Nanobody design against a Chromatiaceae nuclear transport factor 2 family protein

The target was a nuclear transport factor 2 family protein from Chromatiaceae: MTARSLFIGTALTLVCASALAAPEPAAEVRELFSAHEQALNGHDLKGLMALYVPGDKTVVMGTTPGERWVGGEQIADAYQHFFADFDPGTIKRDCPWVLSDASGDIGWINATCEYQDSLKGVARTYALNVSAVLRKLDGAWKLQAMHFSNPTAP

The starting nanobody, numbered sequentially along its chain, was: QVQLVETGGGLVQPGGSLRLSCTASGYDIKYYTMNWVRQAPGKGLEWLSGIAPGEGYTYYVDSVKGRFTISRDNAKNTLYLQMNSLQPDDTAVYFCARNSVFISFYGLFPYWGQGTQVTVSS

Computed backbone of the complex, before any changes:
């Protein structure tokens, strides 16, 4: 009796590499964060709203005190008007710090992001802290909450 | 499609009062931060006051605190500025303006009206 598929350490290495290649929930959360930016950048309202949990407990919060949009109608209305606040396809986002994870069907992401875009052809730059809570529904991650804040200047 | 129309400006003597109105169309002001901004002759834009969506936190630049009051009537989709104790240096064109959605860009408003003139003189 040879004890040993283990002496095929190459096979165990390949099994370990296959396990490392499996999608991780933290990476899936980051993929949704990227999909959100792509749909936003393209002024794709239908695509954006598909990334949100339906119902009256879903919220987006803005950088100014009291700014919150609750439920699909308010969130869609906010995005529809936000599309007039930048030229489509002009957002370039770079997030030098991102931390995401998940536990069961709850995910979260926090990011420090720097943006370039334009409005009516005028270039601008700005920075946001972004926090989001996600739920996994029917095999897909969706946004339950999203919060933007301005970094405080030194 | 978004439009903001200011009314209620005029000539008033020092110490007098005016109420400005700003009627919005193309969106529901209830869900957005709204602001009053002014431009005195030969000067840049000066932010004065804002009112947040929902419960409506209000905030003001120090020079108008206690004299000016921002408010809104969501059913009429109309923003107001009650201006009391007016002084000659309050003479300006007054604009209502909406923040960018989600994001405050200090002094950079994507939508504002044509303005209403306020003149304070004896």

None of these binders was made or assayed, and every structure and binding effect is a prediction.

Round 1, P53G+E55N+V101P, came out behind the starting design in the prediction. In CDR3, V101 had rested against target W69, A78, H81 and F82 while its backbone hydrogen-bonded to D85. Proline, which has no backbone NH, lost that bond and the A78 contact. In CDR2, G53 gave up the contact with target E67, and N55 only grazed the surface. The starting design remained the parent.

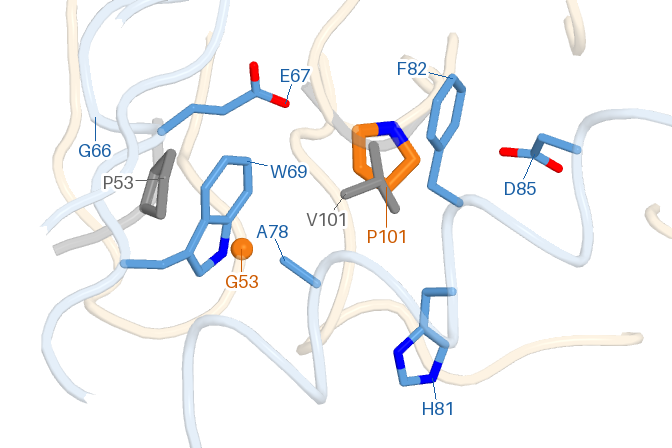
V101P and P53G with target G66, E67, W69, H81, F82 and D85, showing old side chains in gray, new ones in orange and target residues in blue. Each close-up shows one of several predicted models, with close polar atoms joined by dashes; some don't hold up in repeat predictions, and the text doesn't count them.

In round 2, S100H+F102I+F105W was predicted to be damaging. Binder F102 had occupied a largely aromatic pocket formed by target V60, W69, A78, Y79, F82 and F148, and the smaller isoleucine no longer reached V60 or A78. H100 replaced serine's hydrogen bond to target D85 with simple packing, while W105 kept target Y126 but lost R124. Any of these losses could have contributed.

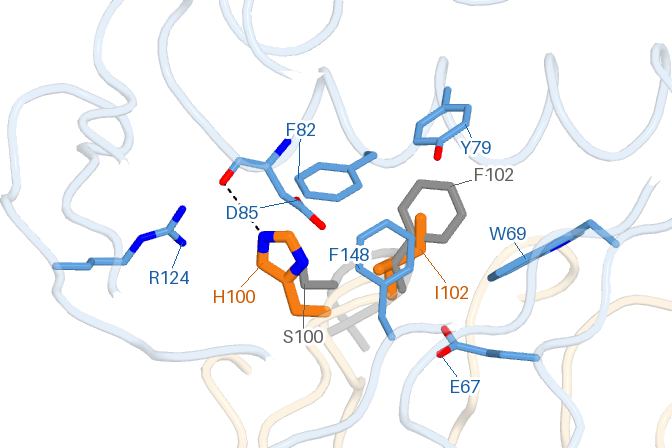
F102I and S100H with target W69, Y79, F82, D85 and F148.

With F105R+P110K in round 3, computed binding went down sharply. F105 had lain against target R124 and Y126, with P110 at the fringe of the interface. The variant could not be placed reliably, so repulsion between the added positive charges and target R124 was only a possible explanation.

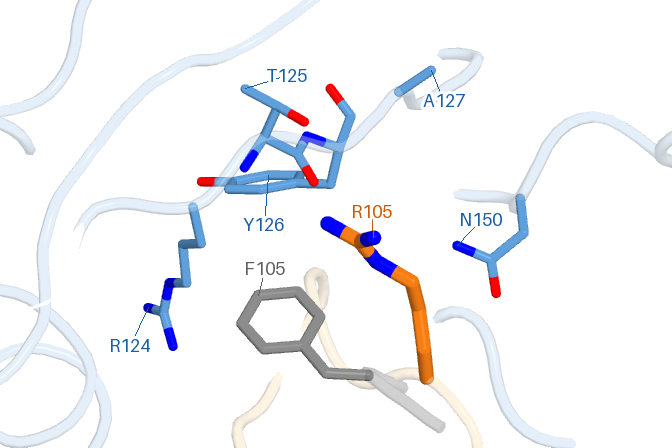
F105R, laid onto the parent's pose, with target R124, Y126 and N150.

Round 4 tried V101S+I103F, which came out behind in the prediction. S101 hydrogen-bonded to the backbone of target A78 but surrendered valine's packing against W69 and H81. F103 retained isoleucine's neighbors and added target T63. A small polar group may have been a poor exchange among aromatic rings, though the bulk at 103 could also have cost something.

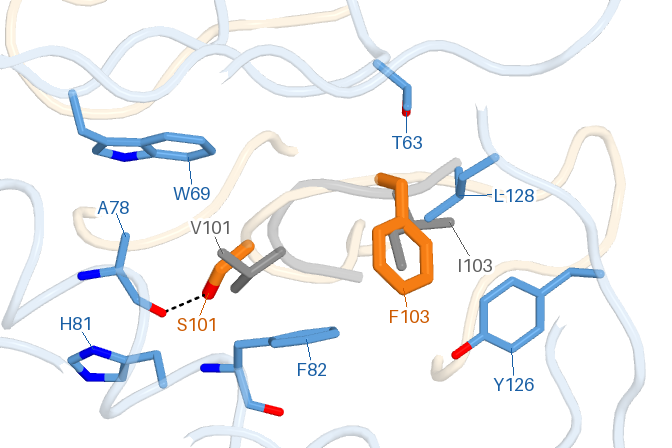
V101S and I103F with target W69, A78, H81, F82, Y126 and L128.

G54E+E55D, in round 5, was predicted to be advantageous and became the parent. In CDR2, E55 had only brushed target R68, whereas the shorter aspartate formed a salt bridge with it. E54 made just glancing contact with target R68 and Q74, so the better-placed charge at 55 seemed the likelier contributor, although neither swap was tried alone.

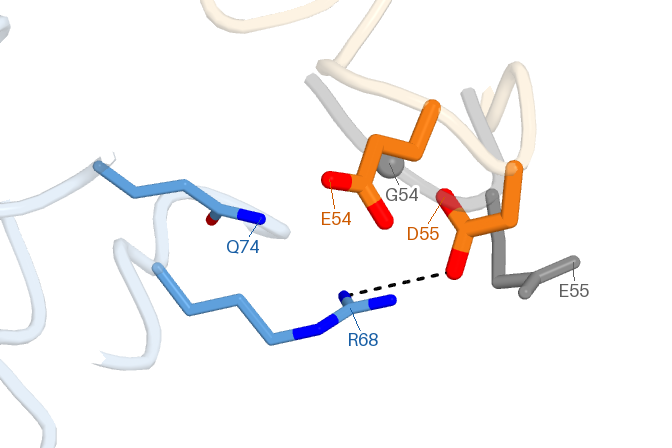
G54E and E55D with target R68 and Q74.

In round 6, E54G+N99A+I103V sent computed binding up. Position 54 returned to glycine, A99 dropped a hydrogen bond to target T64, and V103 kept target Y126 and L128 while leaving F82. Nearby, S100 gained a hydrogen bond to target R124 and S104 engaged target T64 and E67, although V101 lost its bond to target D85 and F105 left target R124 and Y126. Smaller side chains may have let CDR3 settle differently. All three swaps were carried forward.

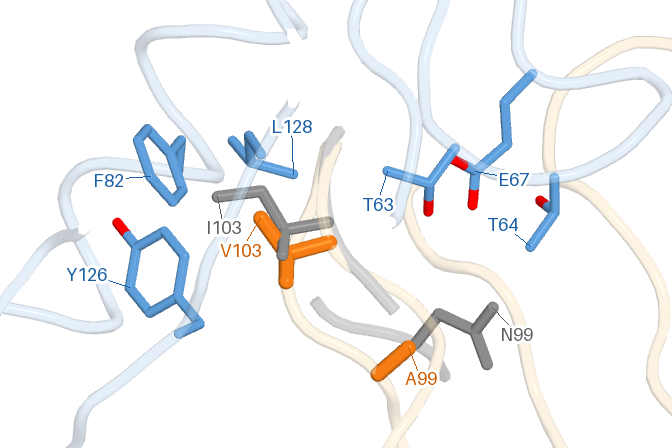
I103V and N99A with target T64, E67, F82, Y126 and L128.

Round 7, F102W+Y111F, was predicted to be severely damaging. No dependable model of the complex emerged. Since Y111 had been peripheral and F102 enclosed in the target's aromatic pocket, an oversized tryptophan was a plausible cause, but there were no new contacts to confirm it.

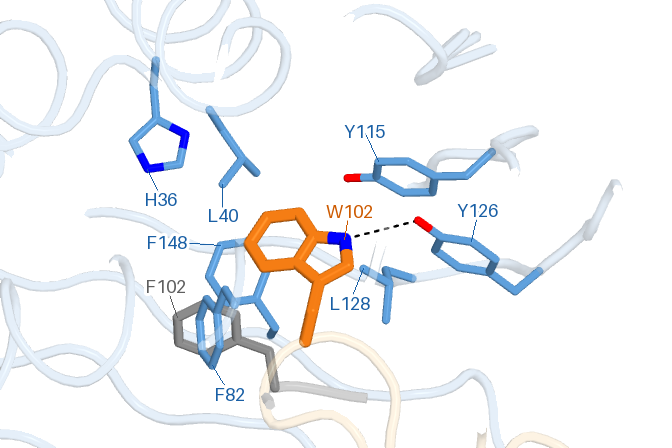
F102W with target L40, F82, Y126, L128 and F148.

Y31H+F105E came out ahead in the prediction in round 8 and became the parent. In CDR1, histidine preserved tyrosine's packing against target H81 and added a hydrogen bond to D77 on the same helix. F105, by then resting against target N150, became a glutamate that hardly engaged it. Elsewhere, T33 gained a hydrogen bond to target T64, while F102 traded target A78 for G62 and lost part of its backbone bonding to T63. The new polar contacts may have outweighed the losses.

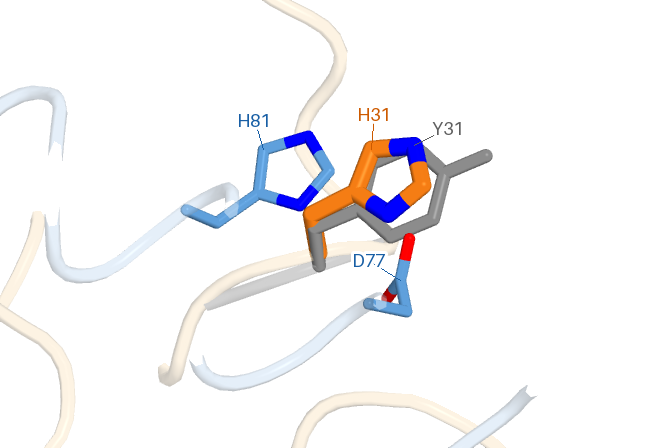
Y31H with target D77 and H81.

Round 9 introduced Y59V+S100E, and computed binding went down. The S100 hydroxyl had hydrogen-bonded to both D85 and R124 of the target. Glutamate made a salt bridge with R124 but also brought negative charge close to D85, suggesting that a neutral group better suited this spot between opposite charges. In CDR2, V59 kept target P65 but lost T64.

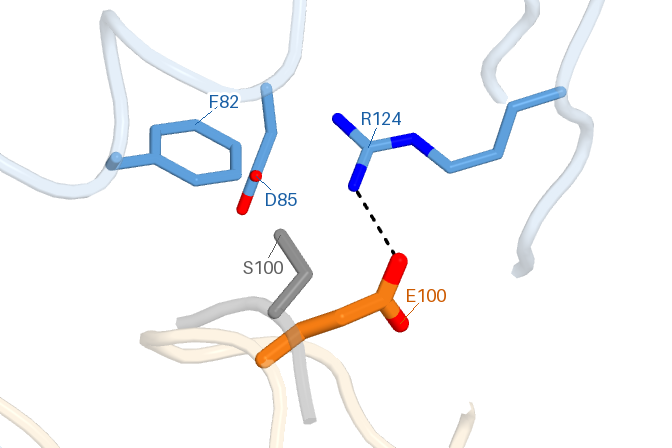
S100E with target F82, D85 and R124.

In round 10, Y59W+S104H was predicted to be tolerated, with about no change, and the parent was kept. Tryptophan covered target T64 and P65 as tyrosine had. H104 lost serine's hydrogen bond to target T63, but leaned on T64 and bonded to N150 through its backbone, which may have been an even trade.

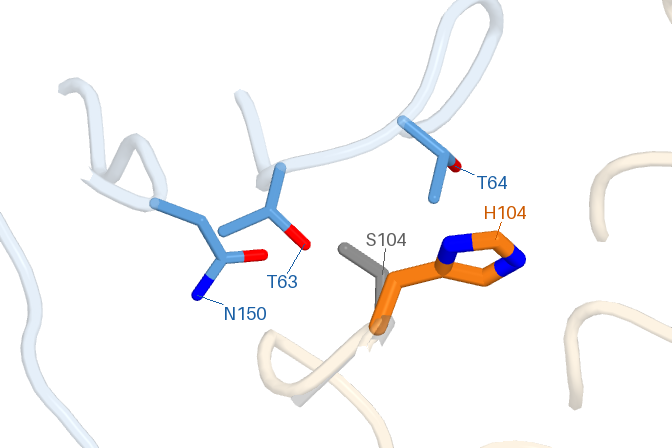
S104H with target T63, T64 and N150.

A52S+V103W+P110Y, in round 11, came out far behind in the prediction. Where V103 had touched only target Y126, tryptophan also reached L40, T63, F82, L128 and F148. S52 stayed against target G66, and Y110 hydrogen-bonded to target R124. Meanwhile, S100 lost its own bond to R124, and T33 its bond to target T64. The added packing did not explain the drop, though displaced polar contacts might account for some of it.

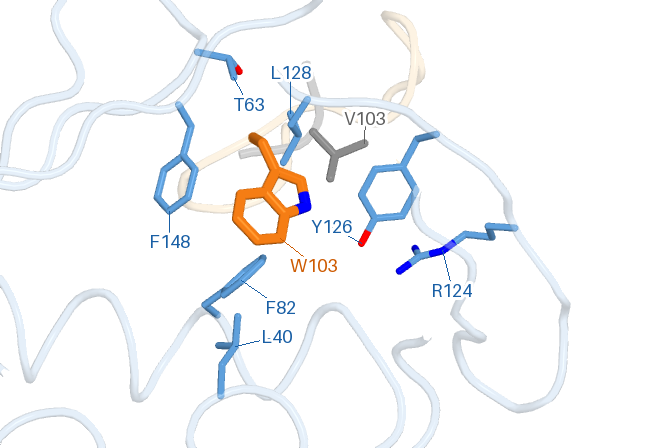
V103W with target L40, F82, R124, Y126, L128 and F148.

For round 12, H31E+V101R+E105N, computed binding went down steeply. E31 hydrogen-bonded to target H81 but lost histidine's bond to D77, an unfavorable partner for another acid. R101 kept valine's aromatic neighbors and formed a salt bridge with target D77, while N105 remained marginal. Partly burying arginine's charge may have been costly, but the contacts alone did not explain so large a fall.

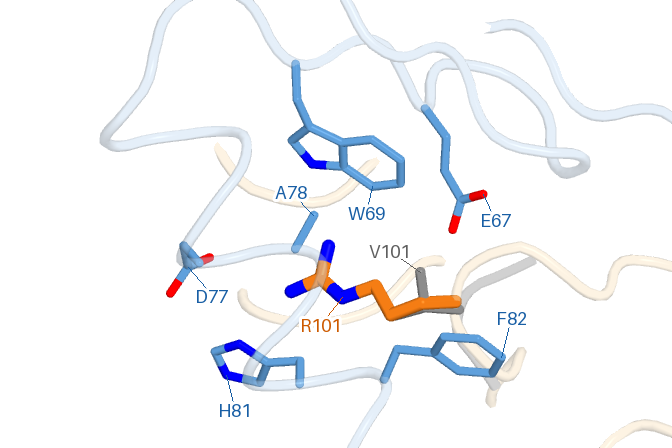
V101R with target W69, D77, H81 and F82.

Round 13, H31R+T33N+S100G, was predicted to be strongly damaging. R31 lost histidine's hold on target D77 and H81. N33 touched target T64 without threonine's hydrogen bonds to T64 and E67, and G100 had no hydroxyl to offer target D85 or R124. Each swap removed hydrogen bonding, so the cost may well have been shared.

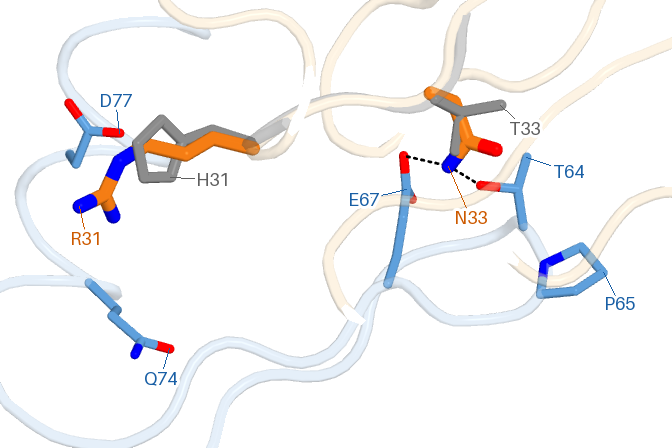
H31R and T33N, with the parent laid onto the new pose, beside target T64, P65, E67, Q74 and D77.

In round 14, P53L+Y57E came out far behind in the prediction. The Y57 ring had covered P65 and G66 in a target loop, whereas glutamate found no stable contact, perhaps also disfavored by target E67 nearby. L53 kept E67 and added G66. The disturbance extended to CDR1, where H31, Y32 and T33 lost their bonds to target D77, H81 and T64, respectively.

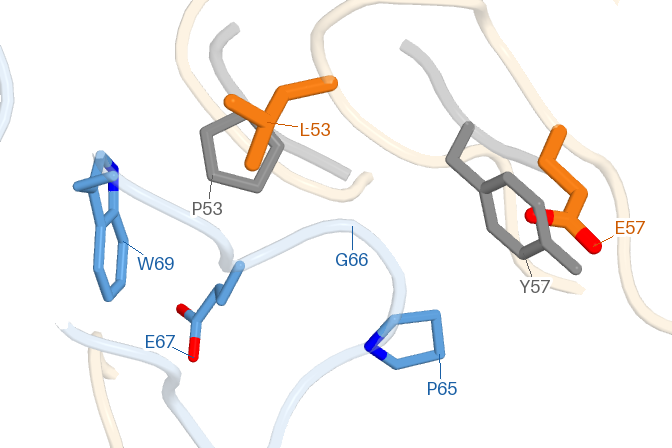
P53L and Y57E with target P65, G66, E67 and W69.

With R98Y+V103W in round 15, computed binding went down by a wide margin. Tyrosine removed the salt bridge from binder R98 to target D85. W103 again spread across the target's hydrophobic residues, this time also hydrogen-bonding to Y126, and again T33 and S100 lost their bonds to target T64 and R124. The recurrence suggested that tryptophan shifted the binder, though the missing salt bridge could have mattered as much.

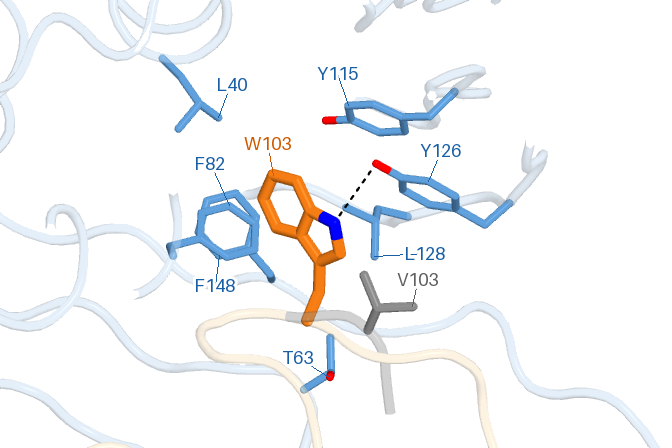
V103W with target L40, T63, F82, Y126, L128 and F148.

T33N+Y59F, in round 16, was predicted to be highly damaging. Asparagine exchanged threonine's hydrogen bonds to target T64 and E67 for one to the backbone of P65. F59 moved from target T64 toward G66 while keeping P65, and S104 lost its bond to target N150. Together with round 13, this hinted that threonine's geometry suited the target loop, although losing the Y59 hydroxyl might also have hurt.

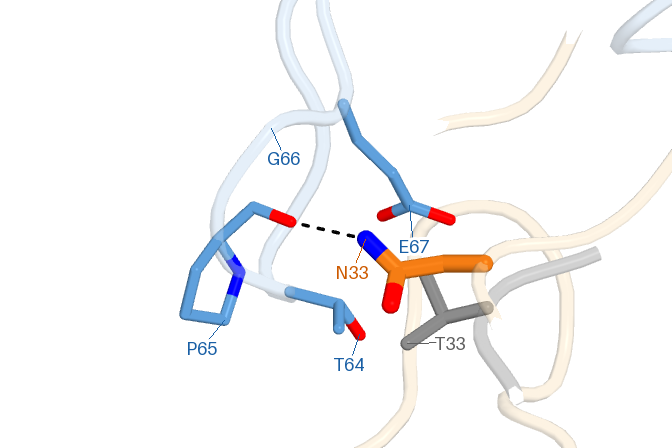
T33N with target T64, P65, G66 and E67.

Round 17, V103Y+E105D, came out behind in the prediction. Tyrosine added packing against target F82, L128 and F148, while D105 stayed as peripheral as glutamate had been. T33 and S100 lost hydrogen bonds to target T64 and D85, and P53 left target E67. Once more, a large ring at 103 appeared to gain packing at the expense of polar contacts elsewhere.

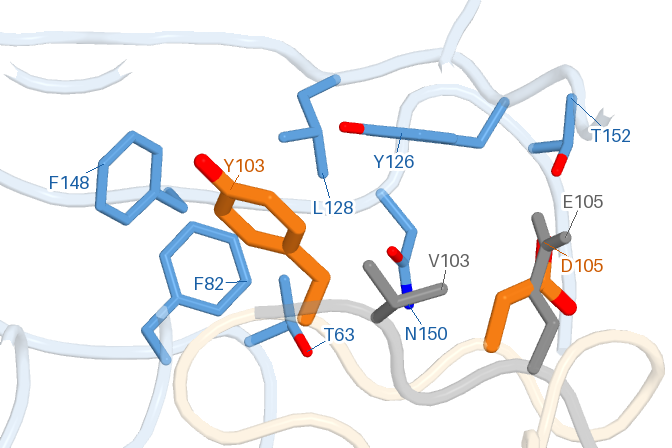
V103Y and E105D with target F82, Y126, L128, F148 and N150.

The best design was the parent from round 8, which came out far ahead of the start in the prediction. It carried Y31H+E55D+N99A+I103V+F105E, and its interface was modelled with confidence.

Its sequence was: QVQLVETGGGLVQPGGSLRLSCTASGYDIKHYTMNWVRQAPGKGLEWLSGIAPGDGYTYYVDSVKGRFTISRDNAKNTLYLQMNSLQPDDTAVYFCARASVFVSEYGLFPYWGQGTQVTVSS

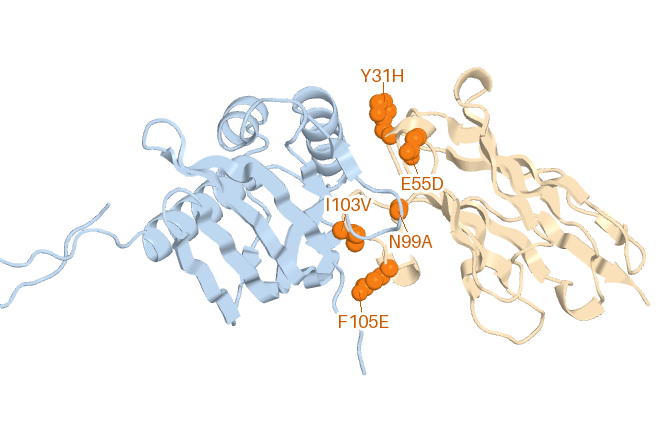
The whole final complex, with the target pale blue, the binder pale orange and side chains that differ from the start as orange spheres.

Because swaps always came in groups, the preferences at single positions remained inferences. The predictions favored a hydrophobic CDR3 tip of closely matched size: V101 against target W69, H81 and F82, phenylalanine at 102 in the pocket lined by target V60, W69, Y79, F82 and F148, and a small valine at 103 beside target Y126. Around that tip they favored R98 paired with target D85, a neutral serine at 100 between target D85 and R124, and H31 and Y32 against the target helix bearing D77 and H81. Along the target stretch from T64 to R68, they favored a hydrogen-bonding threonine at 33, aromatic rings at 57 and 59, and aspartate at 55 for the salt bridge. Binder positions 59 and 104 allowed some latitude, accepting tryptophan and histidine together.

The predictions argued against proline or polar residues at 101, resizing F102, acids at 31, 57 or 100, and giving up the polar contacts of T33 or R98. They also disfavored every variant with an aromatic ring at 103, even though each of those rings touched more of the target than the residue it replaced.